# Substitutions in a nanobody against a bacterial PPC domain-containing protein

The target is a bacterial PPC domain-containing protein: MKSKLIQTAPGGERTFVLVFDPGDEVLAGLEAFTTGHDVSAGTFTALGALSSVRFGFFDLERKEYESIEVMEQVEVLSLIGNVSRKEDGAVQVHPHIVVGKRDGTALGGHFMRGYVQPTLEVTLVEDPATLRRTFRPEIGIALIDLDEE

The starting nanobody, numbered sequentially along its chain: QVQLQESGGGLVQPGSSLRLSCAASGFTFSQYEMHWVRQAPGKGPEWVSSIWGSDTYKNYATSVKGRFSISRDNPSKTLYLQMNSLRPEDSAVYYCAREDFHFSRTSVSGLDYRGQGTQVTVSS

Structure prediction before any mutation:
Amino acid sequence: MKSKLIQTAPGGERTFVLVFDPGDEVLAGLEAFTTGHDVSAGTFTALGALSSVRFGFFDLERKEYESIEVMEQVEVLSLIGNVSRKEDGAVQVHPHIVVGKRDGTALGGHFMRGYVQPTLEVTLVEDPATLRRTFRPEIGIALIDLDEE
Amino acid sequence: QVQLQESGGGLVQPGSSLRLSCAASGFTFSQYEMHWVRQAPGKGPEWVSSIWGSDTYKNYATSVKGRFSISRDNPSKTLYLQMNSLRPEDSAVYYCAREDFHFSRTSVSGLDYRGQGTQVTVSS
């Protein structure tokens, strides 16, 4: 994976472009980058292709994800998400994906894992303020908490 | 309640083999990517291996590739690590962990640890 800082706003918010190489794992690369550059809040969008991908659907009754594994070449039609801080201060990357199969079928959900082939191109824009997540036991996941500082 | 219990560790000589097991309960095991992580005295956690829910993808740290083999049995909700050609530097407490895509408050570096671990000691 390669990266470039392409803009710094007057308030100090940075815009990065990330270009993933064949075989890179998308979530690991985003987590390493955002942690290594101290990105505490931001949004990202990406396009590219994957050799394999796993994504999920959150079942509200069971409070669990149902995982879908796609073991074939796919187009990344949409990979979008945000960056926030967990209660322990660690960076949290939250991505959702839509992929296209060879026959044009589209499917997606909460992004879990994906391996790049031949490229994934990401634009990441920092937000001007810190964004935090708080765990909600009644739902079973951490949600954005706008009242946290 | 999510539970993970590691077993199969022991004291062995260099070049020996061990098979670690991790018994899982309290979640839909087949839906989760599972990991082995080890921690030697005075060192931070070291990721060892991972496996997807359907066992279609397996990954290994460079230090163990070719010597260790990860597997799972989804009907019995059991994760395994076959460790061959053991070396003194493989000595550690071995933990199994599940992937944290629930954004759990108990996860560390995206992994959810629940067990006590199992000690592996390789002594010459």
């Amino acid at each position: 994976m390669k990266s470039k800082l392409i803009q710094t706003a007057p308030g100090g918010e940075r815009t990065f472009v990330l270009v993933f190489d064949p075989g890179d794992e998308v979530l690991a690369g985003l987590e390493a980058f955002t942690t290594g550059h101290d990105v505490s809040a931001g949004t990202f969008t990406a396009l590219g292709a994957l050799s394999s991908v796993r994504f999920g659907f959150f079942d509200l009754e069971r409070k669990e994800y149902e995982s879908i594994e796609v073991m074939e070449q796919v187009e990344v039609l949409s990979l979008i998400g945000n960056v926030s801080r967990k209660e322990d201060g660690a960076v949290q990357v939250h991505p959702h994906i839509v992929v296209g199969k060879r026959d044009g079928t589209a499917l997606g959900g909460h992004f879990m894992r994906g391996y790049v082939q031949p490229t994934l191109e990401v634009t990441l824009v920092e937000d001007p303020a810190t964004l935090r997540r708080t765990f909600r036991p009644e739902i079973g996941i951490a949600l954005i908490d706008l009242d946290e500082e | 309640q999510v539970q993970l219990q590691e077993s199969g560790g022991g004291l062995v000589q260099p070049g020996s083999s061990l098979r670690l097991s991790c018994a899982a309960s309290g979640f839909t095991f087949s839906q989760y990517e599972m990991h082995w992580v080890r921690q030697a005295p005075g060192k931070g956690p070291e990721w060892v291996s991972s496996i997807w829910g359907s066992d279609t993808y397996k990954n290994y740290a460079t230090s163990v590739k070719g010597r260790f083999s990860i597997s799972r049995d989804n009907p019995s909700k059991t994760l395994y690590l076959q460790m061959n050609s053991l070396r003194p530097e493989d000595s550690a407490v071995y933990y199994c962990a599940r992937e944290d895509f629930h954004f759990s408050r108990t996860s560390v570096s995206g992994l959810d640890y629940r067990g006590q671990g199992t000690q592996v000691t390789v002594s010459s």

All structures and outcomes here come from computation, not from experiment.

## 1. Tryptophan 52 to leucine

Introduced into the binder, tryptophan 52 to leucine gives a lower predicted affinity than the starting design, our initial reference. In the binder's CDR2 loop, Trp52 lies against target Ser52, Val53, Arg54, Glu69, Met71, Arg113 and Tyr115. Leucine probably cannot cover this broad, mostly strand surface, and the variant cannot be placed reliably on the target.

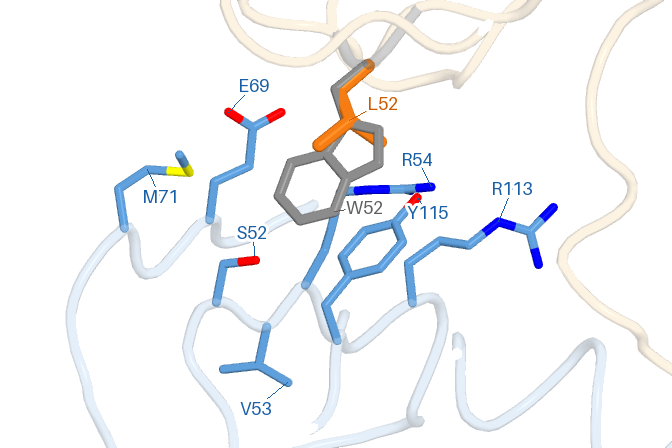
Tryptophan 52 (gray) to leucine (orange), overlaid on the reference pose, with target residues including Arg54, Met71 and Tyr115 in blue. Throughout, dashed lines are the polar contacts of just the one model drawn; the text counts only contacts that most of the models share.

## 2. Tryptophan 52 to tyrosine

Carrying tryptophan 52 to tyrosine, the binder is predicted to bind less well than the reference. Its placement is again uncertain. Aromatic character alone seems insufficient, perhaps because the patch needs the larger indole ring.

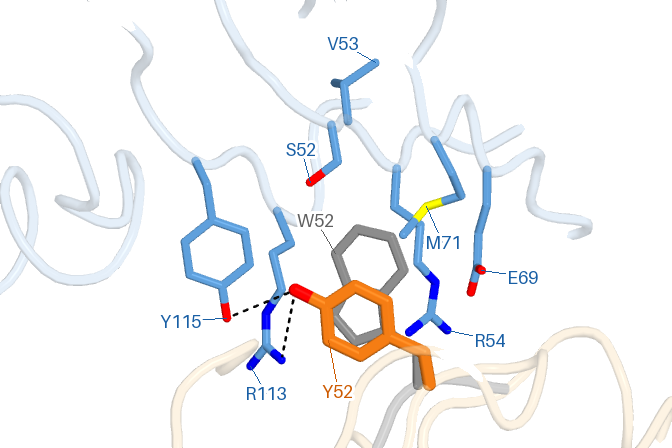
Tryptophan 52 to tyrosine, near target Arg54, Met71 and Tyr115.

## 3. Glutamate 33 to tryptophan

Incorporating glutamate 33 to tryptophan is expected to reduce affinity. Binder Glu33, in CDR1, forms salt bridges with target Arg54 and Arg113. Tryptophan removes the complementary charge and adds bulk, either of which could explain why no dependable complex emerges.

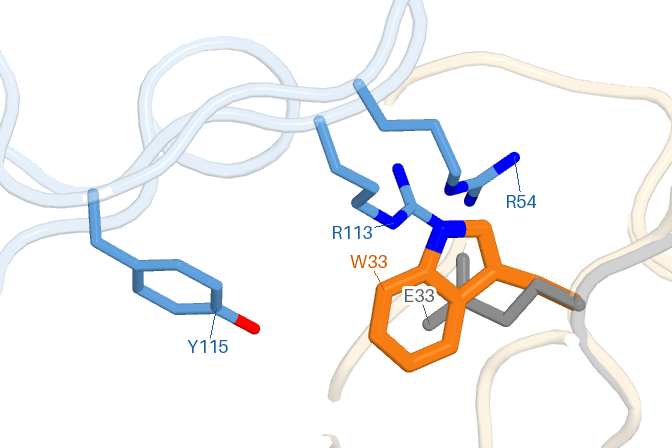
Glutamate 33 to tryptophan, overlaid on the reference pose, with target Arg54, Arg113 and Tyr115.

## 4. Glycine 53 to proline

Introduced into CDR2, glycine 53 to proline improves predicted affinity. Glycine's backbone hydrogen bond to target Glu69 gives way to proline packing against target Arg54 and Glu69, while binder His102 loses its hydrogen bond to the target's Lys63 backbone. Added packing and a stiffer loop plausibly outweigh these losses. This variant becomes the reference.

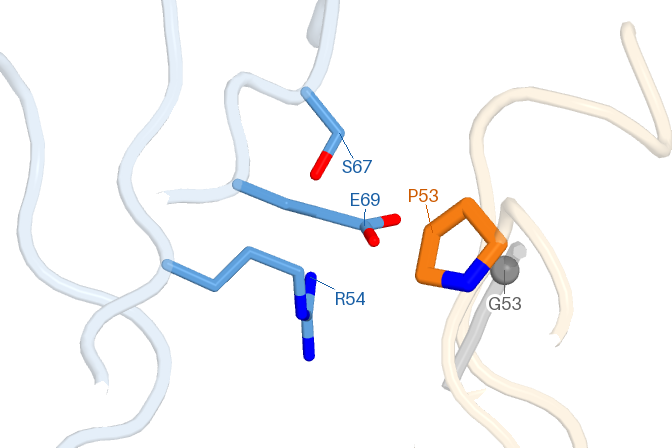
Glycine 53 to proline, with target Arg54, Ser67 and Glu69.

## 5. Serine 54 to arginine

Carrying serine 54 to arginine, the binder is about unchanged in modelled binding. This CDR2 position keeps its backbone hydrogen bond to target Glu69 but exchanges the side-chain bond for packing and a bond to the target's Ser67 backbone. Elsewhere, binder Asn59 and His102 gain hydrogen bonds to target Tyr115 and Ala142, respectively. The changes apparently balance, and serine stays.

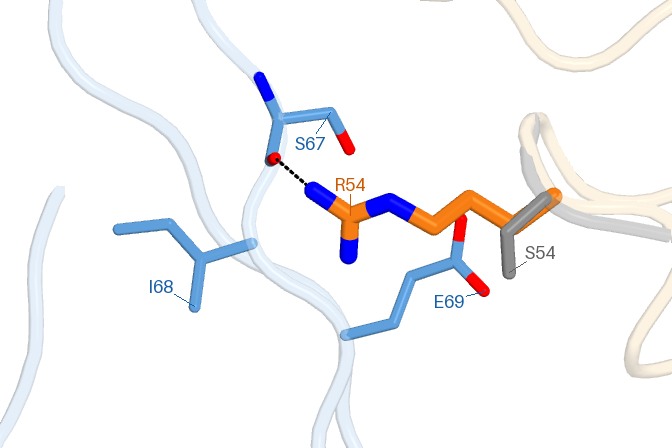
Serine 54 to arginine, with target Ser67, Ile68 and Glu69.

## 6. Proline 53 to glutamine

Incorporating proline 53 to glutamine is predicted to reduce affinity sharply. Proline rests against target Arg54 and Glu69, whereas the variant has no well-defined binding position. A longer, flexible side chain may fit poorly while also releasing the loop's backbone.

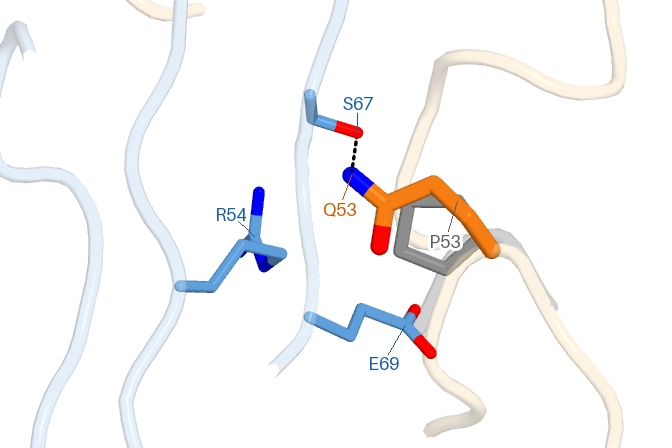
Proline 53 to glutamine, with target Arg54, Ser67 and Glu69.

## 7. Histidine 102 to glycine

Introduced into CDR3, histidine 102 to glycine roughly conserves computed affinity. Histidine only grazes target Gln92, and glycine makes a backbone hydrogen bond to that residue. The side chain seems to contribute little in this pose. The reference keeps histidine.

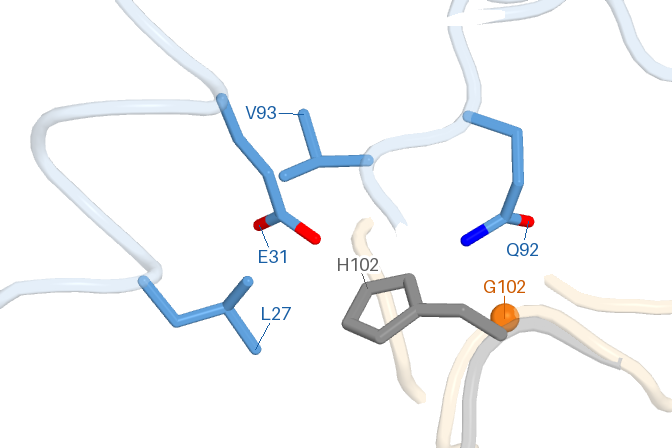
Histidine 102 to glycine, with target Leu27, Glu31, Gln92 and Val93.

## 8. Arginine 105 to lysine

Carrying arginine 105 to lysine in CDR3, the binder is expected to bind about as well as the reference. Arginine forms a salt bridge with target Glu87 and leans on target Phe135, while lysine simply packs against Glu87. Those arginine contacts therefore appear dispensable, but lysine is not carried forward.

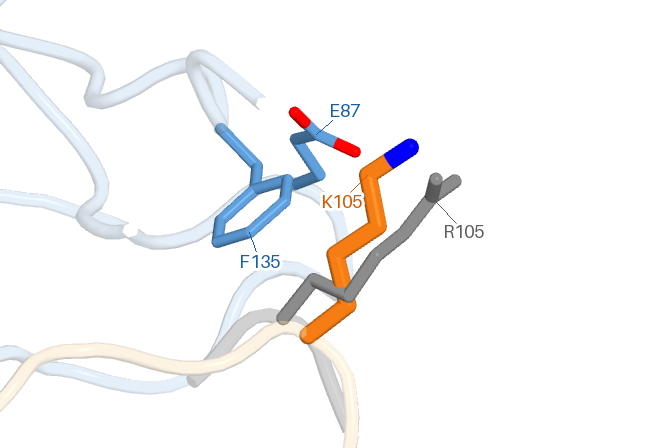
Arginine 105 to lysine, with target Glu87 and Phe135.

## 9. Tryptophan 52 to threonine

Incorporating tryptophan 52 to threonine greatly reduces predicted affinity. No trustworthy arrangement of the complex is found. Small, branched threonine presumably leaves much of the surface around target Arg54, Met71 and Tyr115 uncovered, consistent with the leucine and tyrosine results.

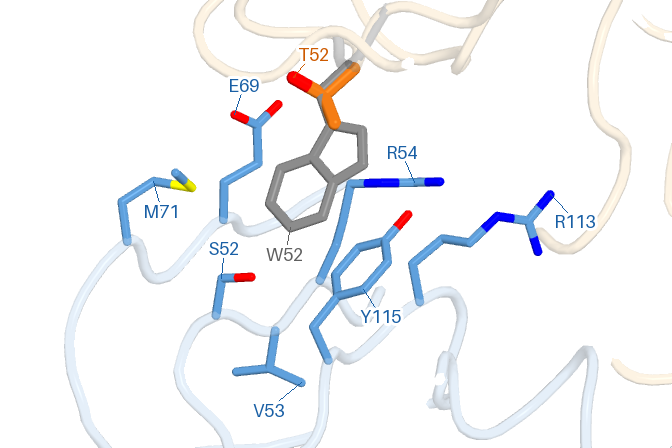
Tryptophan 52 to threonine, overlaid on the reference pose, near target Arg54, Met71 and Tyr115.

## 10. Glutamate 33 to leucine

Introduced into the binder, glutamate 33 to leucine severely compromises modelled affinity. Leucine cannot pair with target Arg54 and Arg113, and the binding geometry becomes uncertain. Since medium-sized leucine and bulky tryptophan both do harm, lost charge is the likelier common cause.

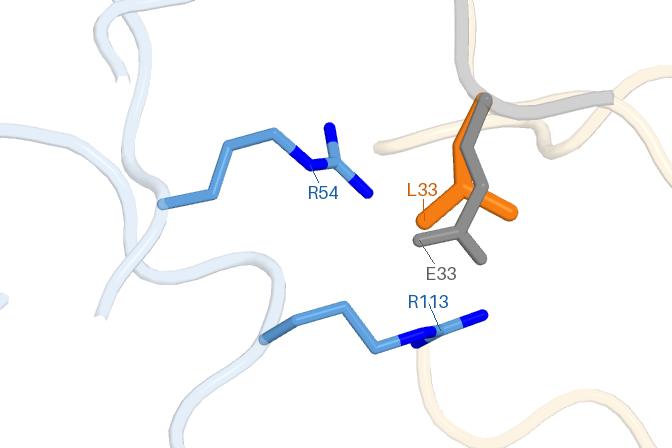
Glutamate 33 to leucine, overlaid on the reference pose, with target Arg54 and Arg113.

## 11. Proline 53 to histidine

Carrying proline 53 to histidine, the binder is strongly impaired in predicted binding. As with glutamine, it cannot be positioned with confidence. The space beside target Arg54 and Glu69 seems to suit a compact residue, tolerating glycine and preferring proline.

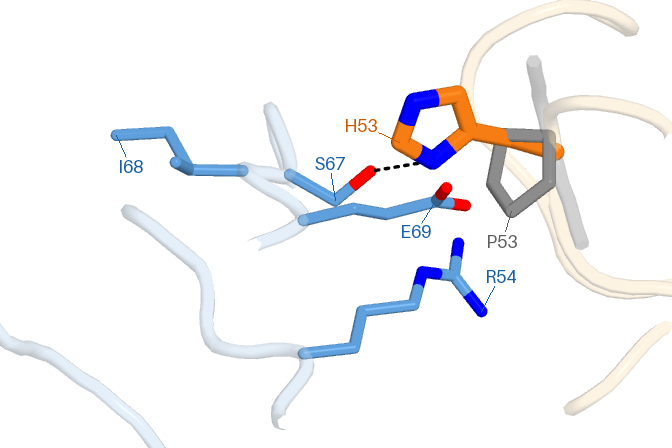
Proline 53 to histidine, with target Arg54, Ser67, Ile68 and Glu69.

## 12. Arginine 105 to histidine

Incorporating arginine 105 to histidine is expected to boost affinity. The binder shifts, and this position leaves target Glu87 and Phe135 to pack and hydrogen bond with target Arg113. Histidine, usually neutral, should approach that positive charge more easily than arginine or lysine.

Binder Phe101 and Phe103 gain backbone hydrogen bonds to target His110 and Arg113, respectively, although Phe103 leaves target Ala142. Binder His102 now bonds to target Tyr65. The benefit may come from this whole rearrangement, and the variant becomes the reference.

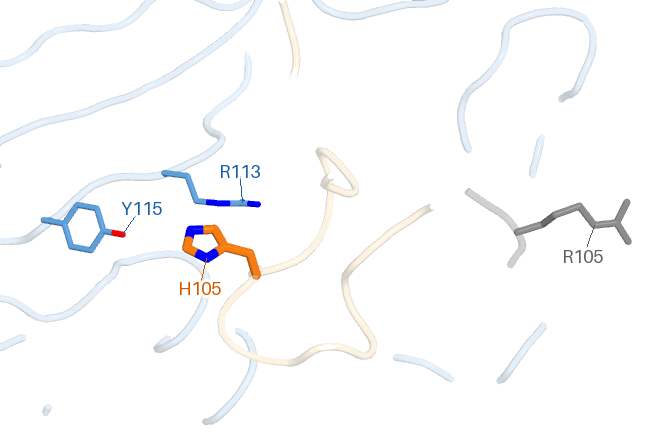
Arginine 105 to histidine, with the earlier binder overlaid on the new pose, beside target Arg113 and Tyr115.

## 13. Glutamine 31 to serine

Introduced into CDR1, glutamine 31 to serine lowers computed affinity. Glutamine packs against target Glu66 and hydrogen bonds with target Ser67. Serine, probably too short, only brushes target Tyr65 and Ser67, and binder His102 also loses its bond to Tyr65.

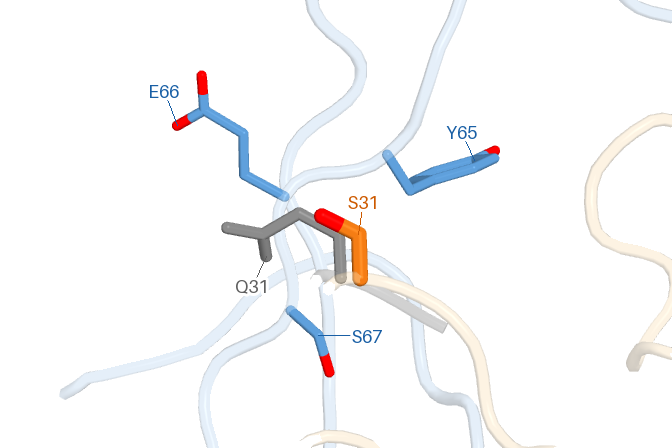
Glutamine 31 to serine, with target Tyr65, Glu66 and Ser67.

## 14. Phenylalanine 101 to proline

Carrying phenylalanine 101 to proline in CDR3, the binder is greatly improved in predicted binding. Proline keeps the packing against target Tyr65 and the backbone hydrogen bond to target His110. Contact with target Met112 disappears, as does a bond from the binder's Gln31 backbone to target Ser67. The contacts do not explain the gain, though proline may hold the loop in its bound shape. This variant becomes the reference.

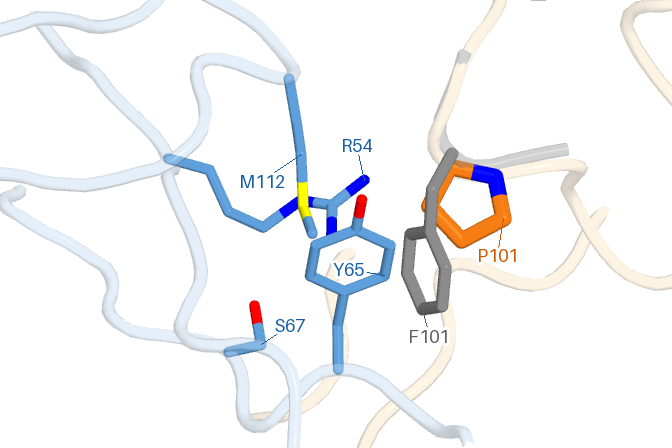
Phenylalanine 101 to proline, with target Arg54, Tyr65, Ser67 and Met112.

## 15. Histidine 102 to serine

Incorporating histidine 102 to serine is predicted to reduce affinity. Histidine now hydrogen bonds to target Tyr65 and packs against it and target Ile141. Serine makes only glancing contacts, including target Gln92 and His110, and binder Asn59 loses its bond to target Tyr115. Glycine was probably tolerated earlier because histidine had not yet taken up this role.

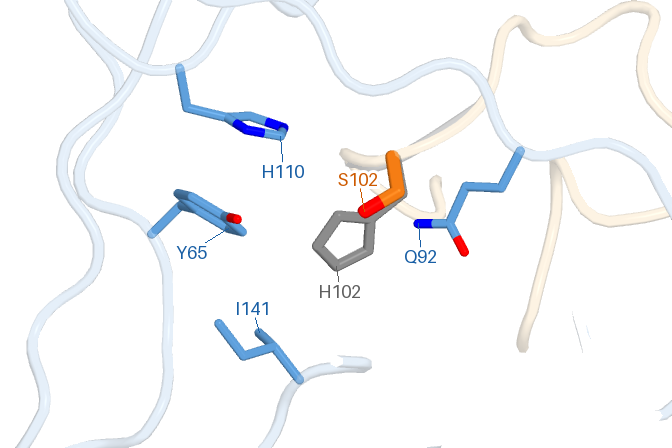
Histidine 102 to serine, with target Tyr65, Gln92, His110 and Ile141.

## 16. Tyrosine 32 to serine

Introduced into CDR1, tyrosine 32 to serine compromises modelled affinity. Tyrosine packs and hydrogen bonds with target Glu64, whereas serine makes no lasting contact, presumably for lack of reach. New packing between binder His105 and target Glu25 does not appear to compensate.

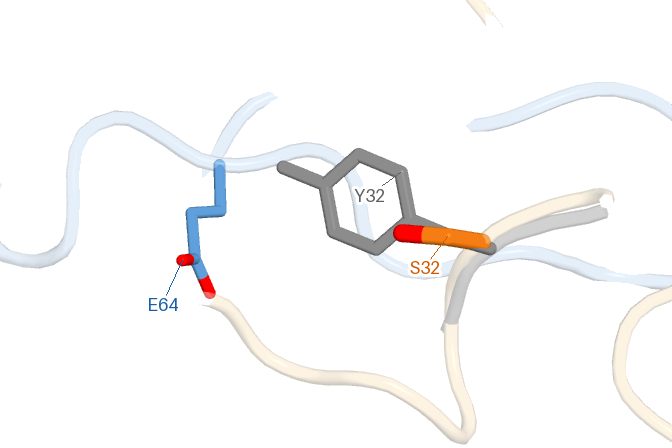
Tyrosine 32 to serine, with target Glu64.

## What the target wants from a binder

The best design is variant 14, which combines glycine 53 to proline, arginine 105 to histidine and phenylalanine 101 to proline. Its interface is confidently modelled, and it is predicted to bind far better than the start.

Its sequence: QVQLQESGGGLVQPGSSLRLSCAASGFTFSQYEMHWVRQAPGKGPEWVSSIWPSDTYKNYATSVKGRFSISRDNPSKTLYLQMNSLRPEDSAVYYCAREDPHFSHTSVSGLDYRGQGTQVTVSS

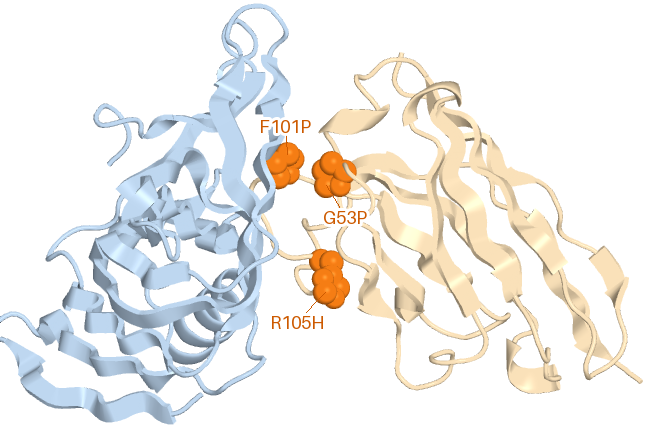
The final complex, with the target pale blue, the binder pale orange and binder Pro53, Pro101 and His105 as orange spheres.

The predictions favor a binder with tryptophan at 52 to cover the target's strand surface, compact proline at 53, and glutamate at 33 facing target Arg54 and Arg113. Binder Gln31 and Tyr32 supply the reach to the target strand running from Glu64 to Ser67. In CDR3, the predictions favor proline at 101 and histidine at 102 against target Tyr65. They also favor histidine at 105, perhaps for the pose it permits, since it is not a main contact in the final complex.

They argue against smaller side chains at binder position 52, hydrophobic replacements at 33, larger residues at 53, and serine at 31, 32 or 102. A position that seems tolerant, as 102 does at first, deserves another look whenever the pose shifts.